# Side-chain replacements in a nanobody directed at a DUF1033 family protein

The target is a DUF1033 family protein from Bacillales.

Target sequence: MYEVIYMKADYEPWWMFEGWEEKVRHRQSFDNSEEATDYFERLLHEFRGKYENEAVKKEVFYAFWTEREKVFCEGCDEDLQVYHGIMLLLQKEGGY

Starting nanobody, numbered sequentially along the chain: EVQLVESGGGLVQAGGSLRLSCVASGIISSLDLMAWYRQPPGNERDWVATIFSEGTQYADSVKGRFTVSRDNAKNTLYLQMNSLEPEDTATYYCWDIFKDIWGQGTLVTVSS

Every structure and effect described here is predicted, and none rests on a measurement.

## Round 1: Phe52→Thr

The CDR2 replacement Phe52→Thr makes predicted binding much weaker, so the starting design remains the template, meaning the best design so far. The binder's Phe52 lies against Tyr39, Arg42, Leu43 and Glu46 along a target helix. With threonine, no reliable bound arrangement emerges. A small, polar side chain probably cannot cover the stretch of helix that the ring spans.

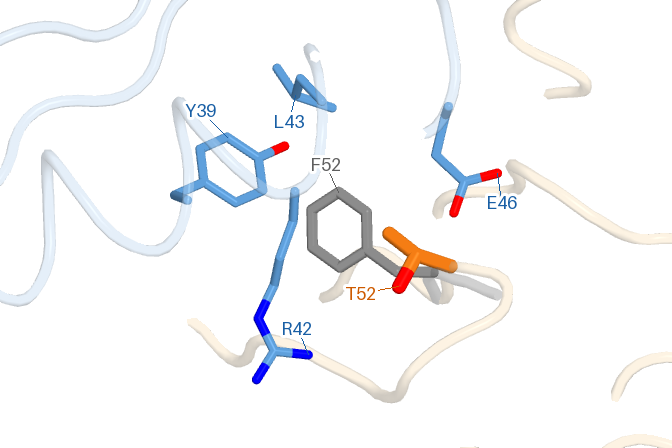
Phe52→Thr, with the old side chain in gray, the new one in orange, and target residues Tyr39, Arg42, Leu43 and Glu46 in blue. Here and below, any dashes link polar atoms that lie close in one sampled model; the discussion ignores those that don't recur across predictions.

## Round 2: Gly55→Glu/Phe98→Trp

Gly55→Glu/Phe98→Trp is far inferior by the score and is discarded. In the template, Gly55 in CDR2 only grazes target Arg42, while Phe98 in CDR3 rests on target Glu46, Phe47 and Lys50. The variant cannot be placed on the target with confidence. Losing glycine's flexibility or enlarging the ring could each be responsible, and this round does not separate them.

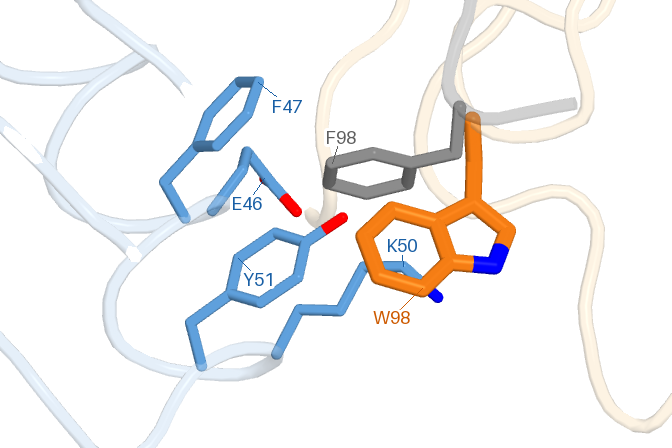
Phe98→Trp overlaid on the template's pose, near target Glu46, Phe47, Lys50 and Tyr51.

## Round 3: Ile97→Leu

With Ile97→Leu in CDR3, the nanobody is predicted to bind better and becomes the new template. Isoleucine contacts only Tyr6, on a target strand. Leucine keeps that contact and also reaches target His26 and Phe47, bridging the strands and the helix. The two side chains are equal in size, so the gain probably comes from shape: leucine branches farther from the backbone, which appears to suit this aromatic cluster.

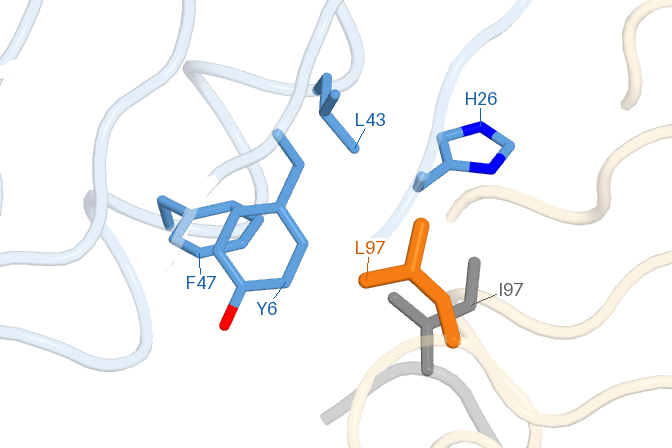
Ile97→Leu among target Tyr6, His26, Leu43 and Phe47.

## Round 4: Thr50→Leu/Phe52→Met/Ser53→His

Predicted binding is much weaker for Thr50→Leu/Phe52→Met/Ser53→His, and the template stands. In the binder's CDR2, Leu50 gives up threonine's hydrogen bond and packing with target Tyr39 and meets target His26 instead. Met52 retains most of the ring's contacts but loses target Leu43, as does the binder's Leu33. His53 preserves the hydrogen bonds to target Glu46 and also packs against it.

New contacts elsewhere, including a salt bridge from binder Asp100 to target Lys8, do not compensate. The losses at Tyr39 and Leu43 are plausible causes, although no replacement is isolated.

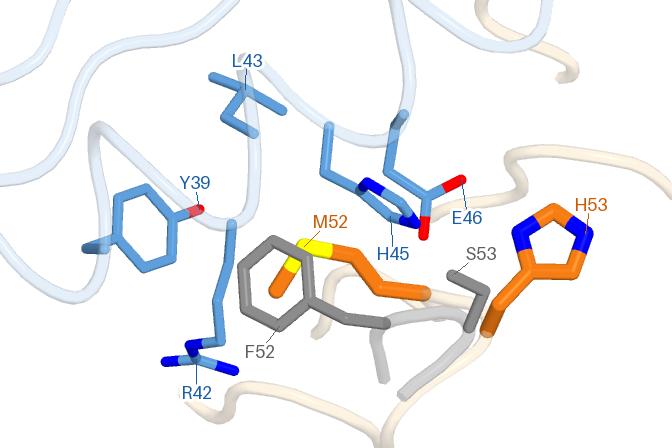
Phe52→Met and Ser53→His beside target Tyr39, Arg42, Leu43, His45 and Glu46.

## Round 5: Lys99→Leu

Lys99→Leu leaves predicted binding essentially unchanged and is not adopted. Neither side chain makes a lasting contact with the target from this CDR3 position, which probably explains why trading a positive charge for a hydrophobic group matters so little.

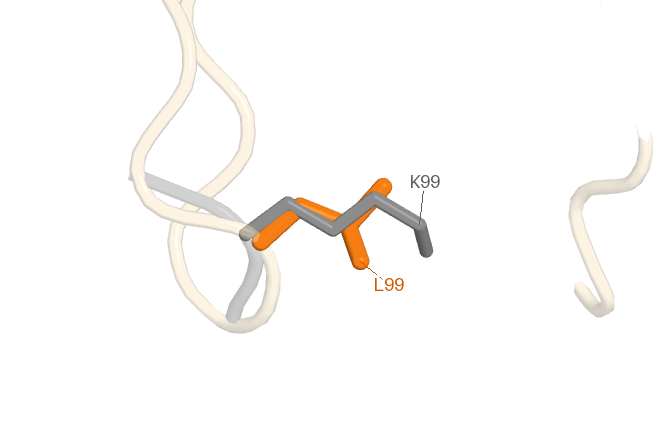
Lys99→Leu, with no target residue near enough to be drawn.

## Round 6: Ser53→Asn

The Ser53→Asn variant is predicted to bind worse, so the template keeps serine. Both residues form backbone and side-chain hydrogen bonds to target Glu46, and asparagine adds packing against it. Elsewhere, binder Leu33 loses its contact with target Leu43, while binder Asp32 no longer sits near the like charge of Glu46. These mixed changes do not clearly explain the decline.

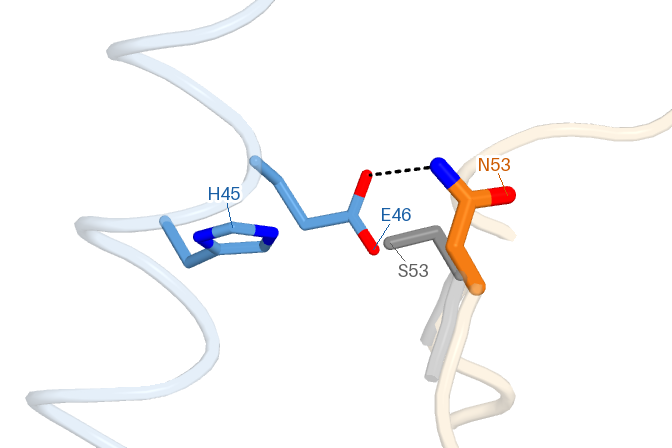
Ser53→Asn next to target His45 and Glu46.

## Round 7: Gln57→Phe

Gln57→Phe in CDR2 is inferior by the score and is set aside. The template's glutamine hydrogen-bonds to the target backbone at Glu35 and Tyr39 and leans on Tyr39. Phenylalanine lies against target Glu35, Asp38 and Tyr39 but cannot form those bonds. A large nonpolar ring may be a poor match for this acidic end of the helix.

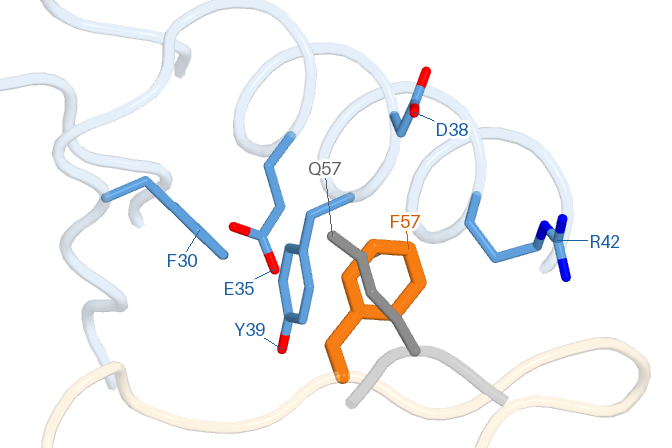
Gln57→Phe with target Phe30, Glu35, Asp38, Tyr39 and Arg42.

## Round 8: Asp32→His/Phe52→Ile/Leu97→His

Combining Asp32→His/Phe52→Ile/Leu97→His gives much weaker predicted binding, and none of the replacements is kept. No dependable pose is obtained. The change at CDR1 position 32 removes a negative charge near target Glu46, which might help in principle. However, the variant also takes the Phe52 ring off the helix and puts a polar side chain where Leu97 meets target Tyr6, His26 and Phe47. Either could outweigh any electrostatic relief.

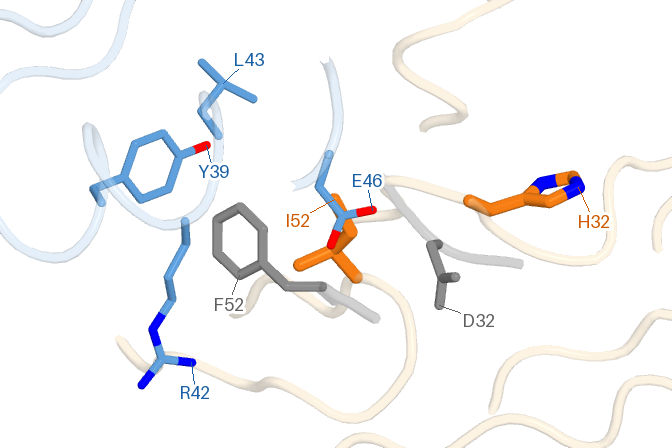
Phe52→Ile and Asp32→His overlaid on the template's pose, with target Tyr39, Arg42, Leu43 and Glu46.

## Round 9: Gly55→Glu

On its own, Gly55→Glu is far inferior by the score, and glycine stays. Although the binder's Gly55 hardly contacts target Arg42, the variant has no convincing bound position, so a possible attraction between glutamate and arginine brings no evident benefit. The CDR2 turn may need glycine's backbone freedom or lack room for a side chain. This replacement could by itself account for round 2, leaving the effect of Trp98 there unresolved.

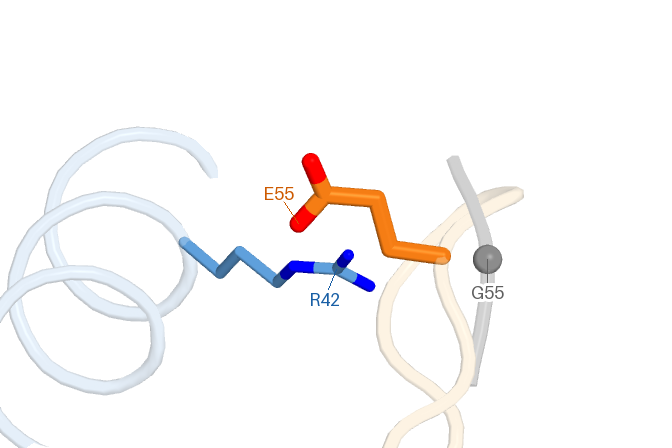
Gly55→Glu overlaid on the template's pose, beside target Arg42.

## Round 10: Asp100→Trp

The Asp100→Trp variant is predicted to bind about as well as the template, which is retained. Aspartate at this CDR3 position only brushes target Arg25 in the template, whereas tryptophan packs against it. Aromatic rings often pair well with arginine, but here the added contact yields no net gain.

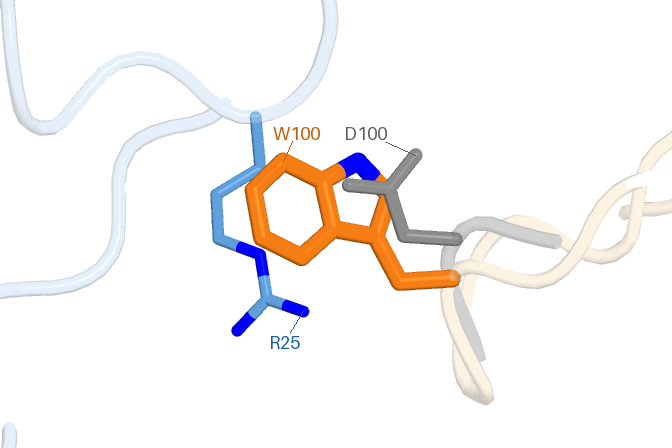
Asp100→Trp beside target Arg25.

## Round 11: Leu33→Val/Asp100→Tyr

Leu33→Val/Asp100→Tyr is superior by the score, and both replacements enter the template. In CDR1, Val33 keeps leucine's contact with target Glu46 but no longer reaches target Leu43. Tyr100 settles against target Arg25, and binder Asp32 is no longer close to Glu46.

The ring on arginine and reduced charge repulsion may both contribute. Tryptophan also contacts Arg25 in round 10 without benefit, however, so that contact is an incomplete explanation, and neither replacement can be credited alone.

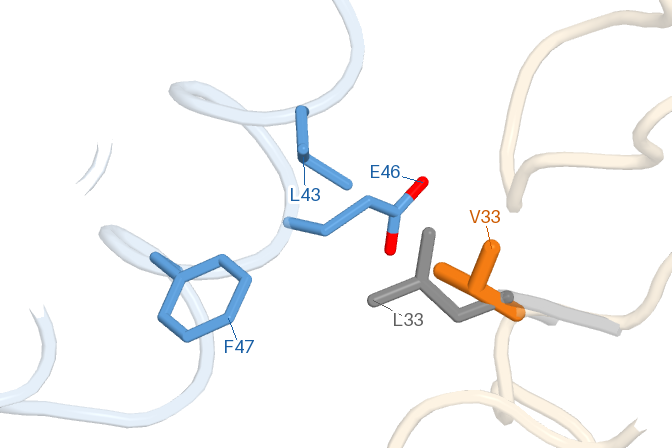
Leu33→Val near target Leu43, Glu46 and Phe47.

## Round 12: Glu54→Lys/Phe98→Val

With Glu54→Lys/Phe98→Val, the design is predicted to bind much worse and is dropped. In the template, the Glu54 backbone hydrogen-bonds to target Arg42, and Phe98 covers target Phe47 and Lys50. The variant's placement is too uncertain to assign contacts. Lysine could be repelled by Arg42, and valine may be too short to stand in for the ring.

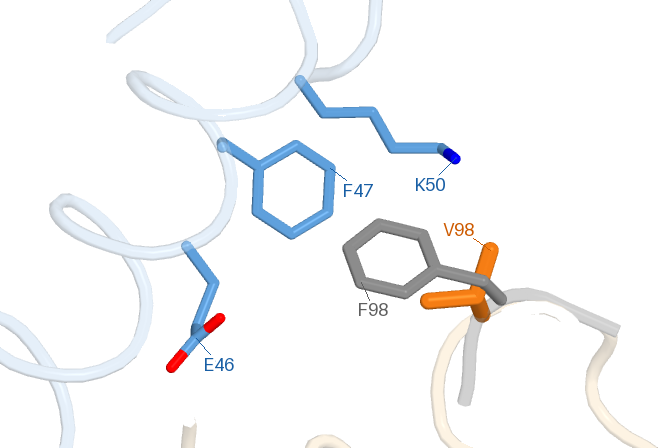
Phe98→Val overlaid on the template's pose, with target Glu46, Phe47 and Lys50.

## Round 13: Ser53→Tyr/Gly55→Gln/Gln57→Ile

Ser53→Tyr/Gly55→Gln/Gln57→Ile greatly weakens predicted binding, leaving the template as it is. No trustworthy complex is predicted. The replacements remove the serine side chain that bonds to target Glu46 and the glutamine that bonds to the target helix backbone. Given round 9, losing the binder's Gly55 is a likely cause, though the other changes may add to it.

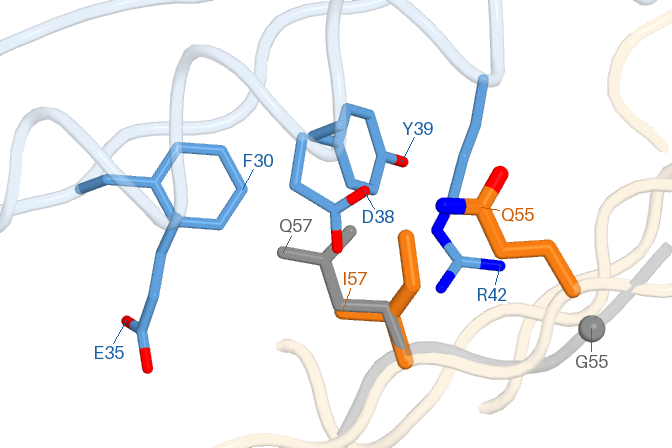
Gln57→Ile and Gly55→Gln overlaid on the template's pose, with target Phe30, Glu35, Asp38, Tyr39 and Arg42.

## Round 14: Ser53→Asn/Gln57→Val/Lys99→Leu

Predicted binding is stronger for Ser53→Asn/Gln57→Val/Lys99→Leu, which becomes the template. Val57 exchanges glutamine's hydrogen bonds for compact packing on target Tyr39 and Arg42. Asn53 keeps the bonds to target Glu46 and adds packing, while Leu99 has no persistent partner. Elsewhere, binder Phe98 gains contact with Glu46, and binder Asp32 forms a salt bridge with target Lys50 while again approaching Glu46. In the framework, Tyr37 loses a hydrogen bond to target Gln28 and Trp47 loses contact with Tyr39.

Since Asn53 alone is unfavorable and Leu99 alone is neutral, Val57 is a plausible contributor. Those tests use an earlier template, however, and valine is not tested alone, so the gain belongs to the combination.

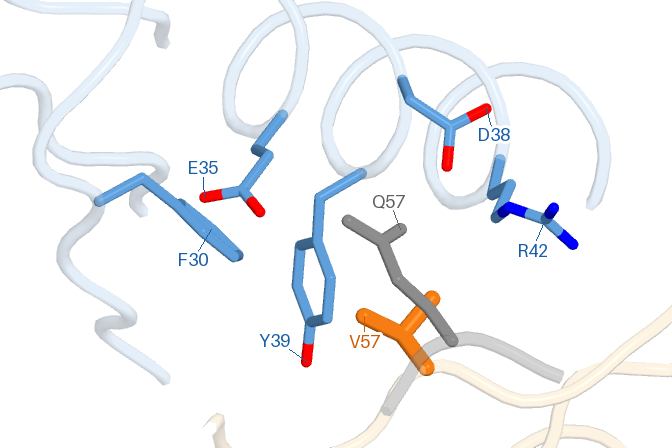
Gln57→Val with target Phe30, Glu35, Asp38, Tyr39 and Arg42.

## Round 15: Ser30→Leu/Glu54→Gly/Leu97→Phe

The Ser30→Leu/Glu54→Gly/Leu97→Phe variant is inferior by the score and is not carried forward. Phe97 keeps leucine's contacts with target Tyr6, His26 and Phe47 and adds Leu43, but its neighbor Phe98 loses target Glu46. Leu30 forfeits serine's hydrogen bond to target Lys50, and Gly54 loses the backbone bond to target Arg42. The missing polar contacts may outweigh the extra packing, or the larger ring may crowd CDR3.

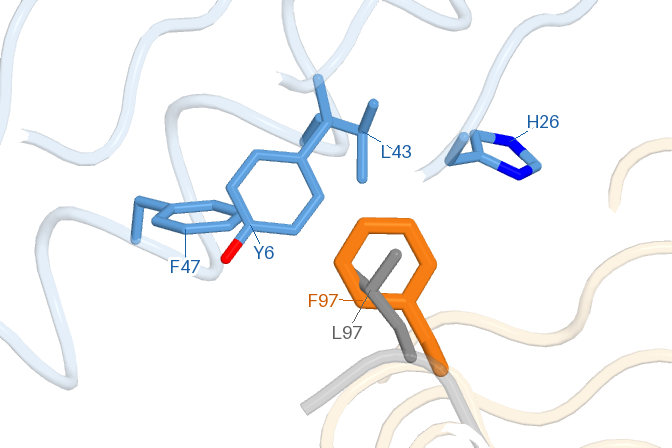
Leu97→Phe among target Tyr6, His26, Leu43 and Phe47.

## Round 16: Val33→His/Phe52→Lys/Glu54→Ser

Val33→His/Phe52→Lys/Glu54→Ser is predicted to bind far worse, and the template is unchanged. All three original residues engage the target helix, between Tyr39 and Glu46, and the variant finds no well-defined position there. Lysine at binder position 52 substitutes a flexible, positive chain for a flat ring beside target Arg42. That likely cost agrees with the earlier Phe52 variants, although it is not isolated here.

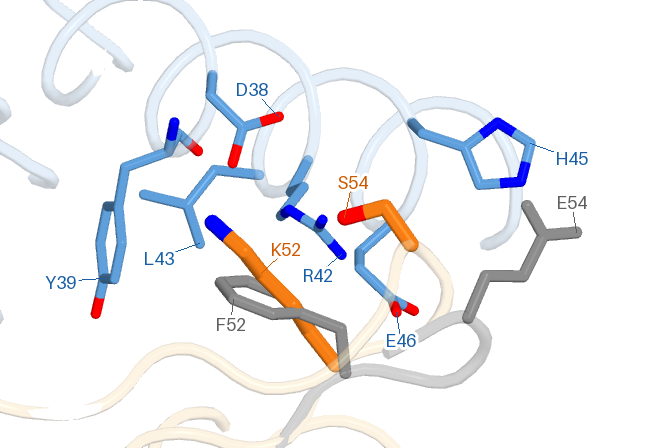
Phe52→Lys and Glu54→Ser overlaid on the template's pose, with target Asp38, Tyr39, Arg42, Leu43, His45 and Glu46.

## Round 17: Phe98→Asp

After Phe98→Asp, predicted binding is much weaker, so phenylalanine is retained. Aspartate forms a salt bridge with target Lys50 but gives up the ring's packing on target Glu46, Phe47 and Lys50. The backbone bond from binder Glu54 to target Arg42 also disappears. A charge pair apparently cannot repay the lost nonpolar coverage at this end of the helix.

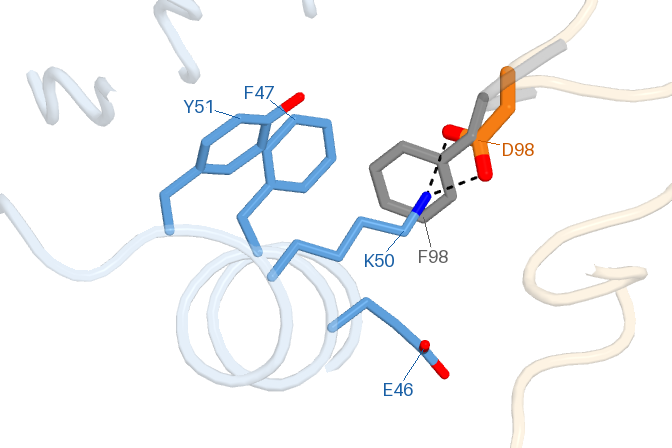
Phe98→Asp near target Glu46, Phe47, Lys50 and Tyr51.

## Round 18: Val33→Asn/Trp95→Leu/Phe98→Trp

By the score, Val33→Asn/Trp95→Leu/Phe98→Trp is far inferior, and it is discarded. Asn33 and Trp98 touch the same target residues as their predecessors, but Leu95 in CDR3 loses tryptophan's contact with target His26. The nanobody shifts, separating its Asp32, Glu54 and Leu97 from target Lys50, Arg42 and Tyr6, respectively. Less bulk over the strands and more over the helix may together unseat it, though the individual effects are unknown.

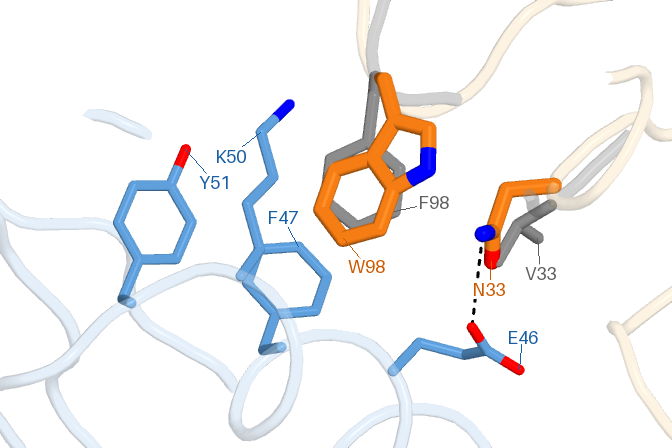
Phe98→Trp and Val33→Asn with target Glu46, Phe47, Lys50 and Tyr51.

## Round 19: Val57→Leu

Val57→Leu yields a design predicted to bind worse, and valine stays. Leucine keeps the contacts with target Tyr39 and Arg42 and extends to Asp38. The binder's Tyr37 and Trp47 also regain their contacts with target Gln28 and Tyr39, so more contacts do not ensure a better result. Phenylalanine likewise reaches Asp38 in round 7, suggesting that nonpolar bulk against this acidic residue is unfavorable.

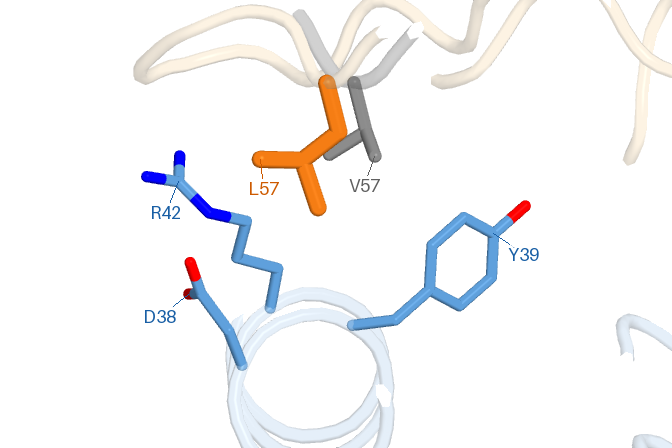
Val57→Leu beside target Asp38, Tyr39 and Arg42.

## The final design

The best design is the round 14 template, carrying Leu33→Val/Ser53→Asn/Gln57→Val/Ile97→Leu/Lys99→Leu/Asp100→Tyr. It is predicted to bind far better than the starting nanobody, and its interface is modelled with confidence.

Final sequence: EVQLVESGGGLVQAGGSLRLSCVASGIISSLDVMAWYRQPPGNERDWVATIFNEGTVYADSVKGRFTVSRDNAKNTLYLQMNSLEPEDTATYYCWDLFLYIWGQGTLVTVSS

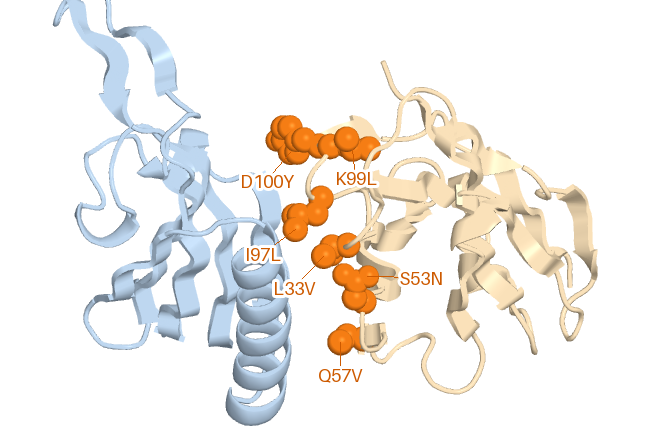
The whole final complex, with the target in pale blue, the binder in pale orange, and side chains that differ from the start as orange spheres.

## What the target wants from a binder

The predictions favor a binder that covers the target helix from Tyr39 to Lys50 with phenylalanines at positions 52 and 98. Every variant that alters either fares much worse, including the single replacements Phe52→Thr and Phe98→Asp. Between helix and strands, leucine is preferred to isoleucine at binder position 97, where it meets target Tyr6, His26 and Phe47. The binder's Trp95 and Tyr100 lay rings on target His26 and Arg25, although their separate contributions are not established.

Around this core, the favored design keeps hydrogen bonds from Thr50 to target Tyr39, from Asn53 to target Glu46, from the Glu54 backbone to target Arg42, and from Ser30 to target Lys50. Compact valines fit at binder positions 33 and 57, each as part of a combination, while position 99 accepts lysine or leucine.

The predictions argue against replacing the binder's Gly55, extending a larger hydrophobic side chain from position 57 toward target Asp38, and trading aromatic packing at position 98 for a salt bridge.